Exploring an antibody interface with NapD

NapD is an Escherichia coli chaperone that binds the signal peptide of the periplasmic nitrate reductase NapA. The site considered here lay mostly on its β-strands, where hydrophobic side chains were bordered by polar and acidic ones.

Target sequence: MHTNWQVCSLVVQAKSERISDISTQLNAFPGCEVAVSDAPSGQLIVVVEAEDSETLIQTIESVRNVEGVLAVSLVYHQQEEQGEETP

Starting antibody Fv: VH: EVQLVESGGGLVKPGGSLRLSCAASGFTFSDNIMHWVRQTPEKRLEWVATILPSGRNTYFPDSVKGRFTISRDNAKNSLYLQMNSLRAEDTAVYYCARRSFYFTPDDIEQDVVWGQGTTVTVSS VL: DIVMTQTPLSLSVTPGQPASISCKSSQRQSPLAVYDPLNWYLQKPGQSPQLLIYYASNRASGVPDRFSGSGSGTDFTLKISRVEAEDVGVYYCMQDGLVSGTFGGGTKVEIK

Computed backbone of the complex, before any changes:
Amino acid sequence: MHTNWQVCSLVVQAKSERISDISTQLNAFPGCEVAVSDAPSGQLIVVVEAEDSETLIQTIESVRNVEGVLAVSLVYHQQEEQGEETP
Amino acid sequence: EVQLVESGGGLVKPGGSLRLSCAASGFTFSDNIMHWVRQTPEKRLEWVATILPSGRNTYFPDSVKGRFTISRDNAKNSLYLQMNSLRAEDTAVYYCARRSFYFTPDDIEQDVVWGQGTTVTVSS
Amino acid sequence: DIVMTQTPLSLSVTPGQPASISCKSSQRQSPLAVYDPLNWYLQKPGQSPQLLIYYASNRASGVPDRFSGSGSGTDFTLKISRVEAEDVGVYYCMQDGLVSGTFGGGTKVEIK
């Protein structure tokens, strides 16, 4: 099976008071950037990139396991046979 | 009120370069994903570039990858598009955009905001 | 390579009559995705595009309820239950990837 570059967006739900701390933690994950945060609603949008689907799934599970994360929903998922250039 | 103002368009010969700027106001620029979108003379809309809030991550379609660079200066609320090796097919009106995002269908969304555009013409 | 195909290319509609626009995607969205990230935009004459519908069926703020979106997977539809003079312009569907996007070729709607 060919490895494909993976990009997805996640909606992450957490308590309002935890959003800043969780955002900092998620931004430290390889291939992750918090693209939108909204502390009053307790929500984040996280963009995740990975070299293949196994790594993507492992990253999503790592996000789900961050203390204070209540739910993680995948909204967008795209895969390419070659990774997109990212700086 | 949210405003995006593009500038830097003009006439350029094939193979040339041009740098577009977008001045943002009325919102927290540093918290937002920003895009460049172009509209060709045939009225086709094409996404051109995306940059995440940190400025670290950028994305491009194959048609411009390697030729265009997107950047931001969050201290100046400014977005930039560097266009190199320009081709006739790059002729378009270029829009700076803050695209709507939504967490779930029931959430309050940001409105889509597009600038008025700046025209780039690539011809001999 | 995602291709978004809109039909028809143009519509001429008598005021007060319904209109329907189809958008078909060359690729299904991932079965793991919770929502179909398919947006509809209207570009009125002399204006920048404005969002009408997001997640296939949700009206953006301030959009009249005569606009409705439906569909899933690869087939999507925008309906206008009663076209008004202010609805003229070009309608675009877009598969929204958050960090990327693909627009349909557009459908011009005019009153006549």

All structures and binding changes came from a model's predictions, not from measurements. Numbering is sequential along each chain and follows no antibody scheme. Antibody residues are marked VH or VL, and unmarked residues belong to NapD. The starting design served as the first lead.

Step 1 combined VH N57S and VL A33L. VH Asn57 had hydrogen-bonded to Glu33, while VL Ala33 had grazed Leu74 and Val75. As a result of the pair, predicted affinity held, and the lead was unchanged. The serine bonded to Glu49 and the leucine packed against Leu74, Tyr76 and His77. However, the pose shifted and VH lost packing elsewhere, perhaps cancelling any gain.

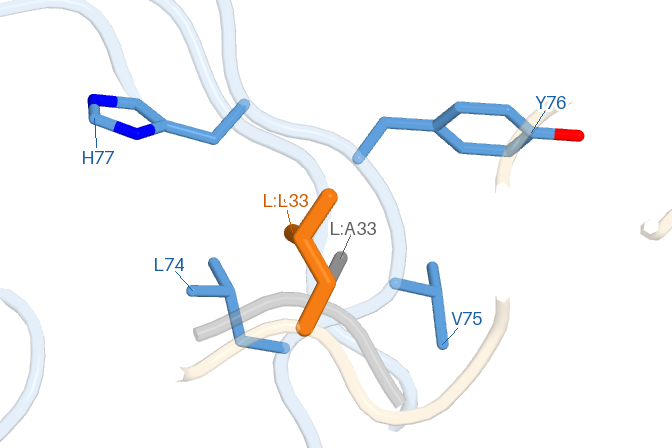
VL A33L beside Leu74, Val75, Tyr76 and His77, with the old side chain gray, the new one orange and target residues blue. Throughout, dashed lines are the polar contacts of just the one model drawn; a bond that most other predictions lack is treated as absent in the text.

Step 2 paired VH N57S, again at the Glu33 contact, with VL L32G, removing a leucine that rested on Leu74. When introduced, these had little effect on predicted binding and were not kept. Serine preserved the Glu33 bond and glycine gave up most Leu74 contact, suggesting that this leucine was dispensable.

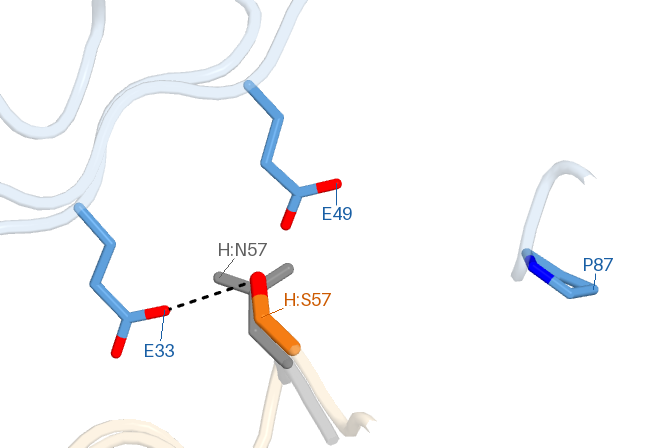
VH N57S with Glu33, Glu49 and Pro87.

Step 3 introduced VH F101M and VL V34M. The phenylalanine had packed against Val36, and the valine had shared a backbone hydrogen bond with Leu74. Checked in silico, the pair looked like a large downgrade and was dropped. No reliable pose emerged, so contacts could not explain the loss.

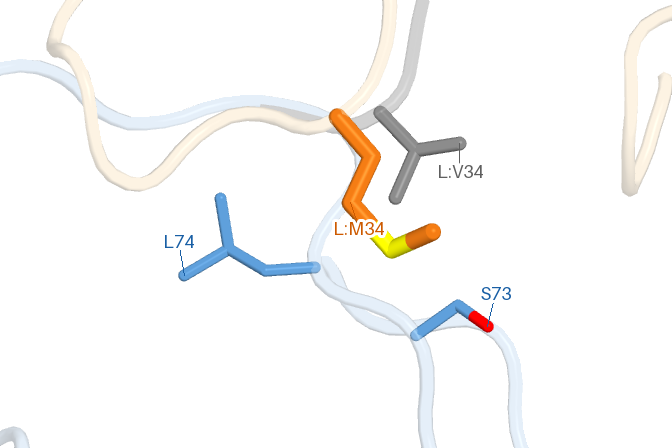
VL V34M with Ser73 and Leu74.

Step 4 made VL Q29N, A33S and G97M. The glutamine had rested on Tyr76, the alanine had grazed Leu74 and Val75, and the glycine had just reached Tyr76. With these replacements, predicted affinity increased, and the variant became the current lead. The asparagine bonded to the His77 backbone, the serine remained peripheral, and the methionine lay across Tyr76, His77 and Gln78. VH Gln110 also gained a hydrogen bond to Tyr76. Fuller coverage of this strand may have helped, though no replacement was tested alone.

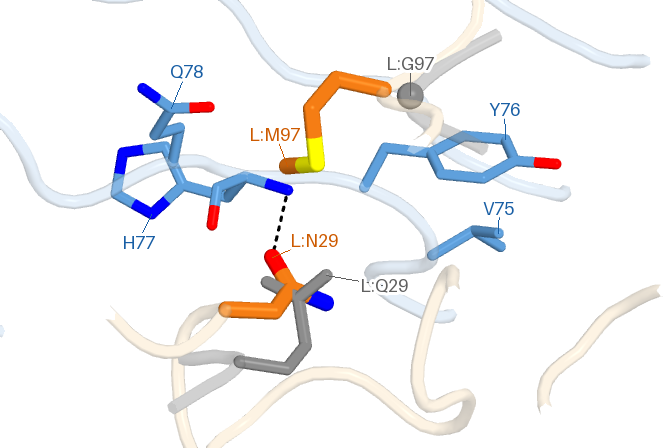
VL Q29N and G97M with Tyr76, His77 and Gln78.

Step 5 combined VH D107G, at an aspartate then lacking steady contact, with VL S33L, at the serine skimming Leu74 through Tyr76. Introduced together, they slightly improved predicted binding and were carried forward. The glycine made no steady contact, while the leucine packed against Leu74 and Tyr76. A larger hydrophobic side chain plausibly suited that patch, although neighbouring packing was lost.

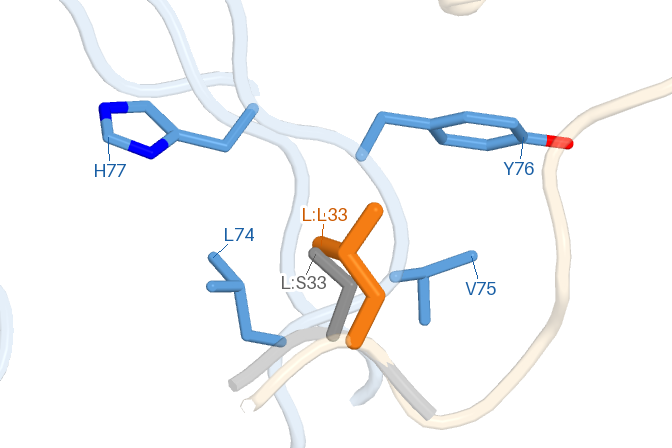
VL S33L with Leu74, Val75 and Tyr76.

Step 6 tried VL L32G and M97G, removing a marginal Leu74 contact and packing against Tyr76. In silico this looked like a wash, so the lead stayed. Several VL contacts with Tyr76 faded while VH Ile108 gained Gln43 and Ile45, possibly an even trade. The methionine appeared inessential.

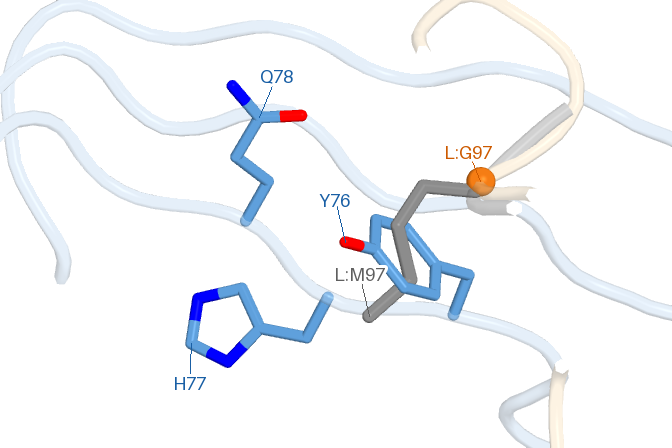
VL M97G with Tyr76, His77 and Gln78.

Step 7 made VH P53L, F101E and Q110K. The proline had touched Ala35, the phenylalanine had covered Val36 and Ile45, and the glutamine had bonded to Tyr76. As a result of the changes, predicted affinity fell sharply, and they were discarded. The complex could not be modelled confidently. Placing a charged glutamate against hydrophobic residues was one plausible cost.

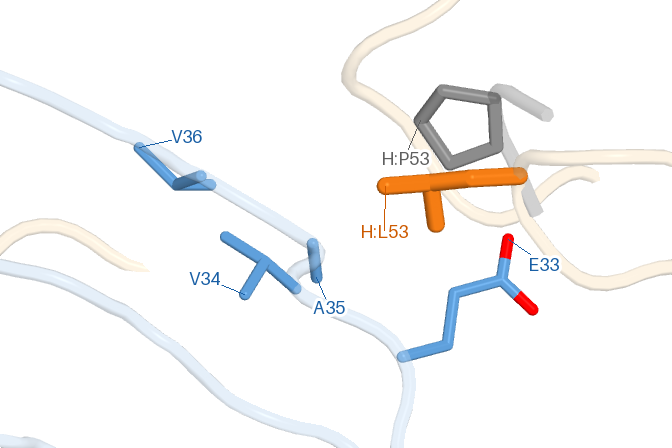
VH P53L with Glu33, Ala35 and Val36.

Step 8 combined VH F101M and F103G with VL M97F. Both phenylalanines had covered Val36 and Ile45, VH Phe103 also reaching Asp38 and Gln43, and the methionine had rested on Tyr76. When introduced, the set greatly impaired predicted binding and was rejected. Both new VH residues made only glancing contact, and VL Phe97 settled on Gln78. Losing the broad aromatic surfaces probably left the hydrophobic patch poorly covered.

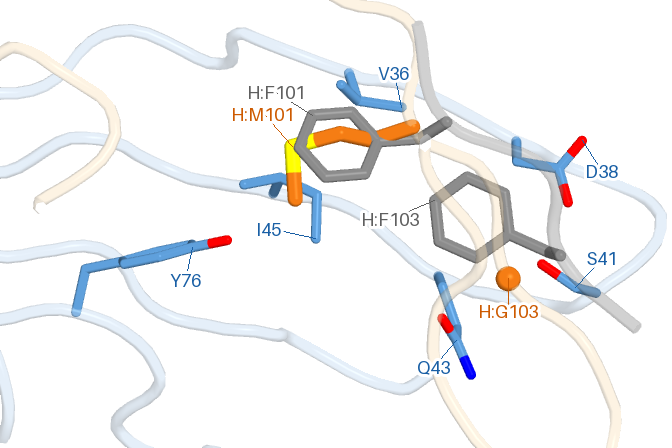
VH F103G and F101M with Val36, Asp38, Gln43 and Ile45.

Step 9 made VL S30Y, L32F and L98V. The serine had lacked a steady partner, VL Leu32 had grazed Leu74, and VL Leu98 had packed against Tyr76. Checked computationally, the trio looked much worse and was dropped. Without a trustworthy pose, crowding by the new rings could not be distinguished from lost leucine packing.

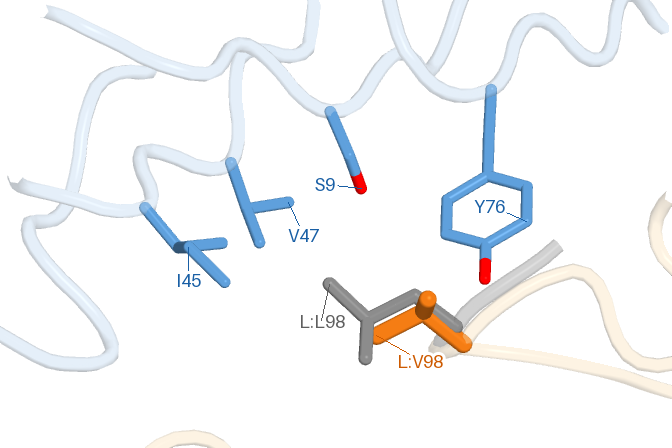
VL L98V with Ser9, Ile45, Val47 and Tyr76.

Step 10 combined VH G107D with VL M97N and V99T. The glycine had no steady partner, the methionine had touched Tyr76, and the valine had touched Val47. Predicted affinity decreased steeply as a result, and the lead stood. The aspartate brushed Gln43, the asparagine moved to His77, and the threonine bonded to Gln78, while VH lost packing at Glu33, Ala35 and Val47. The new polar contacts apparently could not repay that loss.

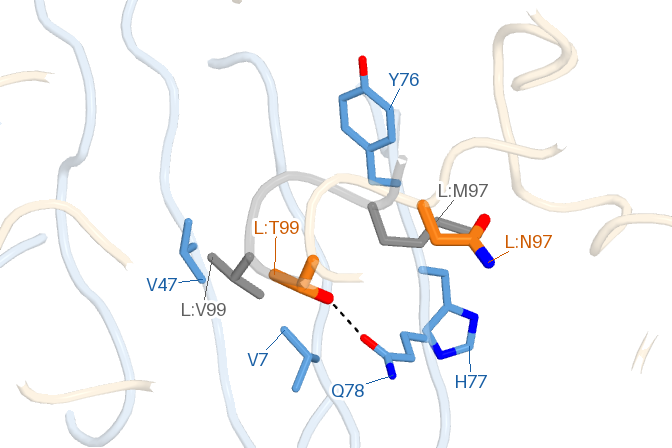
VL M97N and V99T with Val47, Tyr76, His77 and Gln78.

Step 11 introduced VH R56H and Y59H with VL D96V. The arginine had skimmed Asn27, Cys32 and Glu33, the tyrosine had rested on Val7, and the aspartate had grazed Tyr76. In this binder, the replacements severely weakened modelled binding and were not kept. VH His56 had no steady partner, VH His59 added a Glu49 bond, and the valine packed against Tyr76. The loss of hydrogen bonds from VH Asn57 to Glu33 and from VL Tyr55 to Tyr76 may have outweighed these additions.

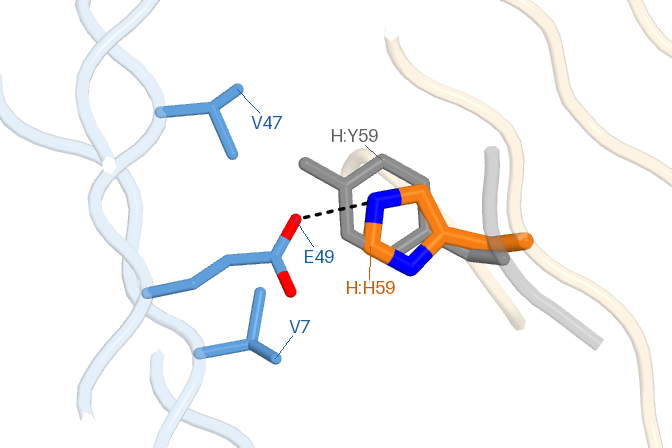
VH Y59H with Val7, Val47 and Glu49.

Step 12 made VL L32G, L33A and V34I. All three original residues had touched Leu74, the first only faintly, with VL Leu33 also reaching Tyr76 and VL Val34 reaching Ser73. The computed result looked about even, leaving the lead in place. Alanine lost Tyr76, whereas isoleucine kept the Leu74 backbone bond and added Val75, perhaps compensating.

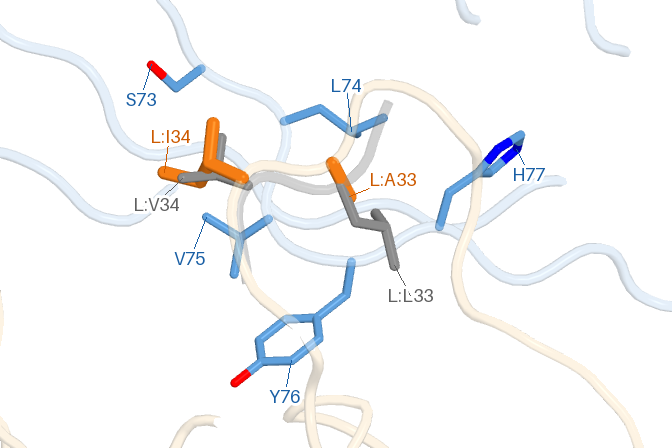
VL V34I and L33A with Ser73, Leu74, Val75 and Tyr76.

Step 13 combined VH T104S with the reversions VL N29Q and M97G. Of the old residues, only the methionine had held a steady contact, with Tyr76. As a result of the three, predicted affinity rose, and this became the current lead. The new residues made little contact, but VL Leu33 gained packing against Val75 and VL Asp96 against Tyr76. Any benefit was probably indirect, through loops settling differently.

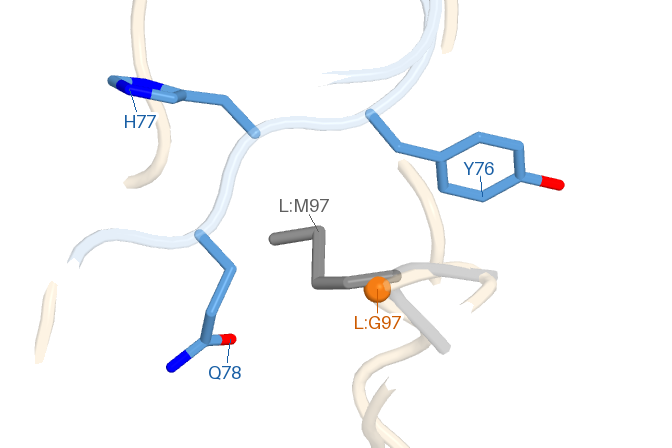
VL M97G with Tyr76, His77 and Gln78.

Step 14 paired VH S54N with VL L98I. The serine had held Glu33 through backbone and side-chain hydrogen bonds, and the leucine had rested on Tyr76. When introduced, the pair strongly impaired predicted binding and was rejected. Asparagine lost the backbone bond, nearby VH packing rearranged, and isoleucine made only faint contacts. The tight fit around Glu33 may have required the small serine.

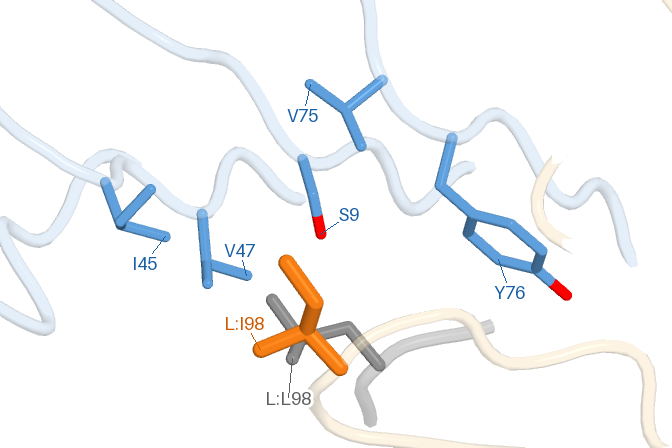
VL L98I with Ser9, Ile45, Val75 and Tyr76.

Step 15 repeated VL L98I, at the Tyr76 contact, alongside VH N57R, at the asparagine bonded to Glu33. Checked in silico, this looked neutral and was not adopted. Arginine formed salt bridges with Glu33 and Glu49, and isoleucine met Val75, but other contacts with Val75 and Tyr76 disappeared. The comparison cast suspicion on VH S54N in the previous step, unless arginine was masking a cost of isoleucine.

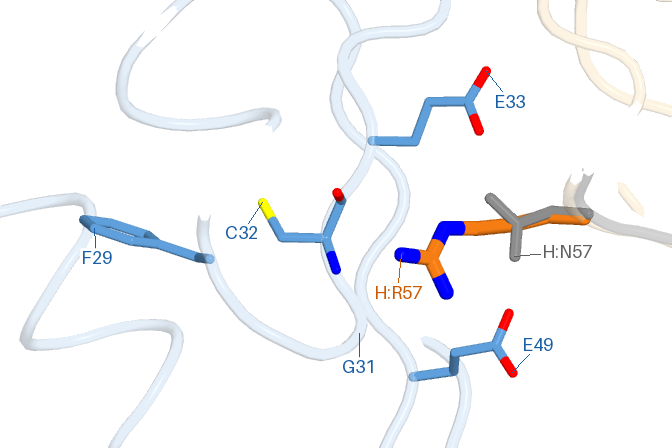
VH N57R with Gly31, Glu33 and Glu49.

Step 16 made VH Y102K with VL S30D and V34I. The tyrosine had lacked steady contact, the serine had grazed Leu74 and His77, and the valine had engaged Ser73 and Leu74. Predicted affinity held after these replacements, and so did the lead. Lysine found no partner, aspartate bonded to His77, and isoleucine added Val75. Losses elsewhere, including the VH Gln110 bond to Tyr76, possibly offset the gains.

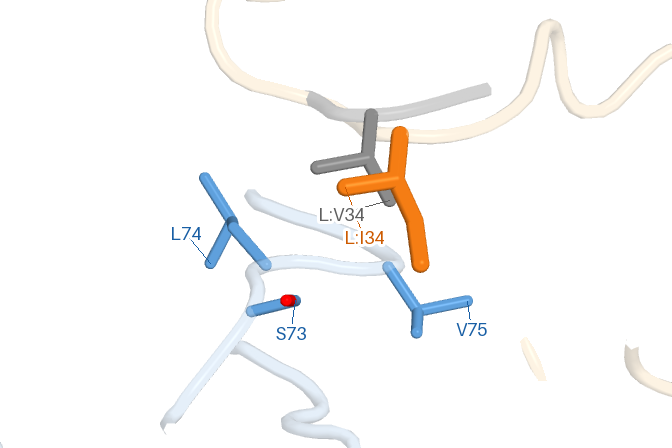
VL V34I with Ser73, Leu74 and Val75.

Step 17 tried VL L32G, Y35F and G97N. The leucine had brushed Leu74, the tyrosine had packed against Val75, and the glycine had brushed Tyr76. Placed in the current lead, these impaired predicted binding and were dropped. Phenylalanine retained Val75 and asparagine made only light contacts, while VL Tyr55 and VL Asp96 lost their Tyr76 packing. The asparagine may have unsettled that cluster.

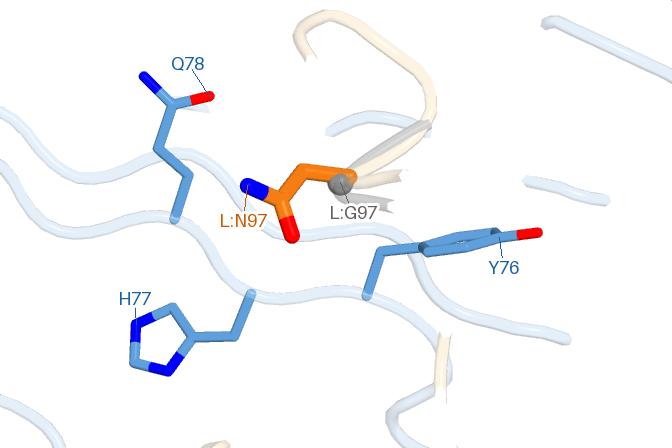
VL G97N with Tyr76, His77 and Gln78.

Step 18 combined VL L32G and V34I, both beside Leu74, with VL V99T, at a valine covering Val7 and Val47. In silico the set looked like a downgrade and was not kept. Isoleucine again added Val75, but threonine lost Val7. Because the first two replacements had appeared in neutral variants, the likeliest cost was threonine's hydroxyl in a hydrophobic spot.

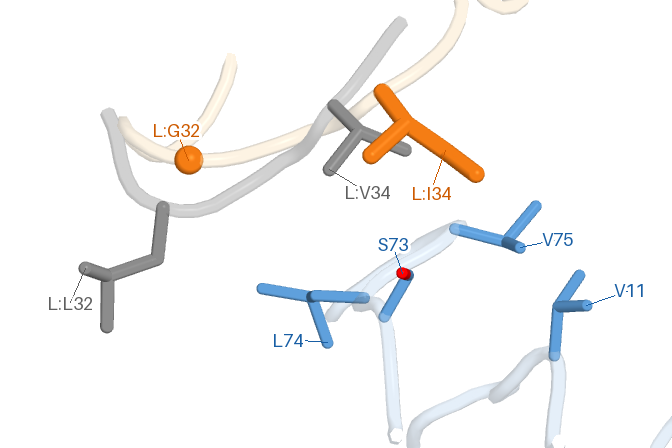
VL V34I and L32G with Ser73, Leu74 and Val75.

Step 19 introduced VH F103V with VL Y55M and S100A. The phenylalanine had spanned Val36, Asp38, Gln43 and Ile45, while the tyrosine and serine had hydrogen-bonded to Tyr76 and Gln78, respectively. As a result of the changes, predicted affinity dropped greatly, and the lead stood. Valine no longer reached Val36 or Asp38, and both VL replacements touched their partners without those hydrogen bonds. Each loss could have contributed.

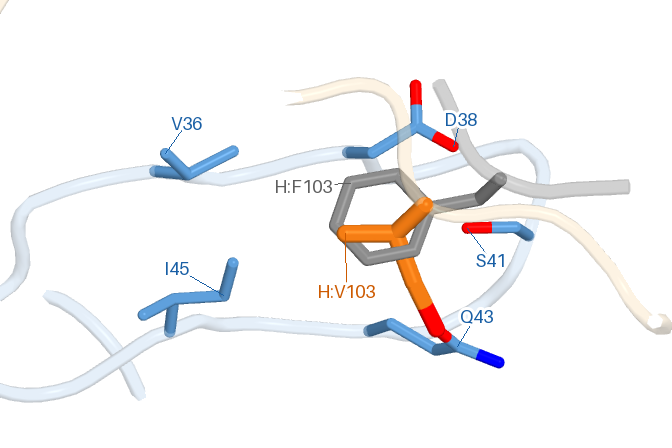
VH F103V with Val36, Asp38, Gln43 and Ile45.

The best design was the lead from step 13, predicted to bind far better than the start. After the reversions, it differed only by VH T104S, VH D107G and VL A33L, of which only the leucine steadily touched NapD.

Final design: VH: EVQLVESGGGLVKPGGSLRLSCAASGFTFSDNIMHWVRQTPEKRLEWVATILPSGRNTYFPDSVKGRFTISRDNAKNSLYLQMNSLRAEDTAVYYCARRSFYFSPDGIEQDVVWGQGTTVTVSS VL: DIVMTQTPLSLSVTPGQPASISCKSSQRQSPLLVYDPLNWYLQKPGQSPQLLIYYASNRASGVPDRFSGSGSGTDFTLKISRVEAEDVGVYYCMQDGLVSGTFGGGTKVEIK

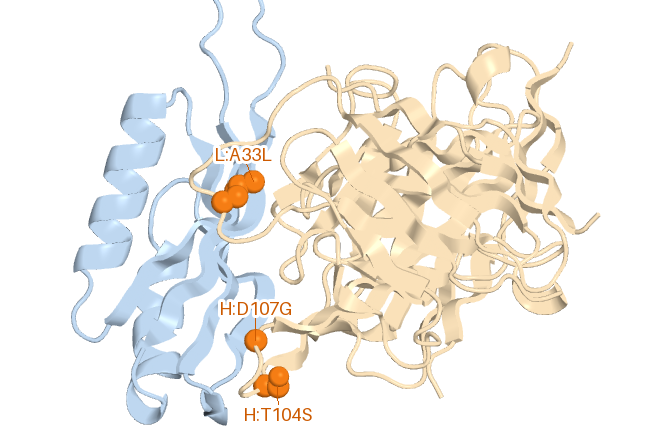
The final complex, with NapD pale blue, the antibody pale orange and side chains differing from the start as orange spheres.

Overall, the predictions favored aromatic rings at VH 101 and 103 over Val36 and Ile45, and hydrogen-bond donors facing Glu33, particularly a small serine at VH 54. Along Leu74 to Tyr76, they favored hydrophobic residues at VL 33 and 98, and valine or isoleucine at VL 34 with its backbone bond intact. The preferred design also kept VL Tyr55 and VH Gln110 bonded to Tyr76, VL Ser100 bonded to Gln78, and nonpolar VL Val99 against Val7 and Val47, while glycine sufficed at VL 97. Since replacements always came in groups, these preferences remained inferences. The changes to avoid appeared to be shrinking the VH phenylalanines, putting polar groups on the hydrophobic patches, and buying new peripheral contacts at the expense of established ones around Glu33 and Tyr76.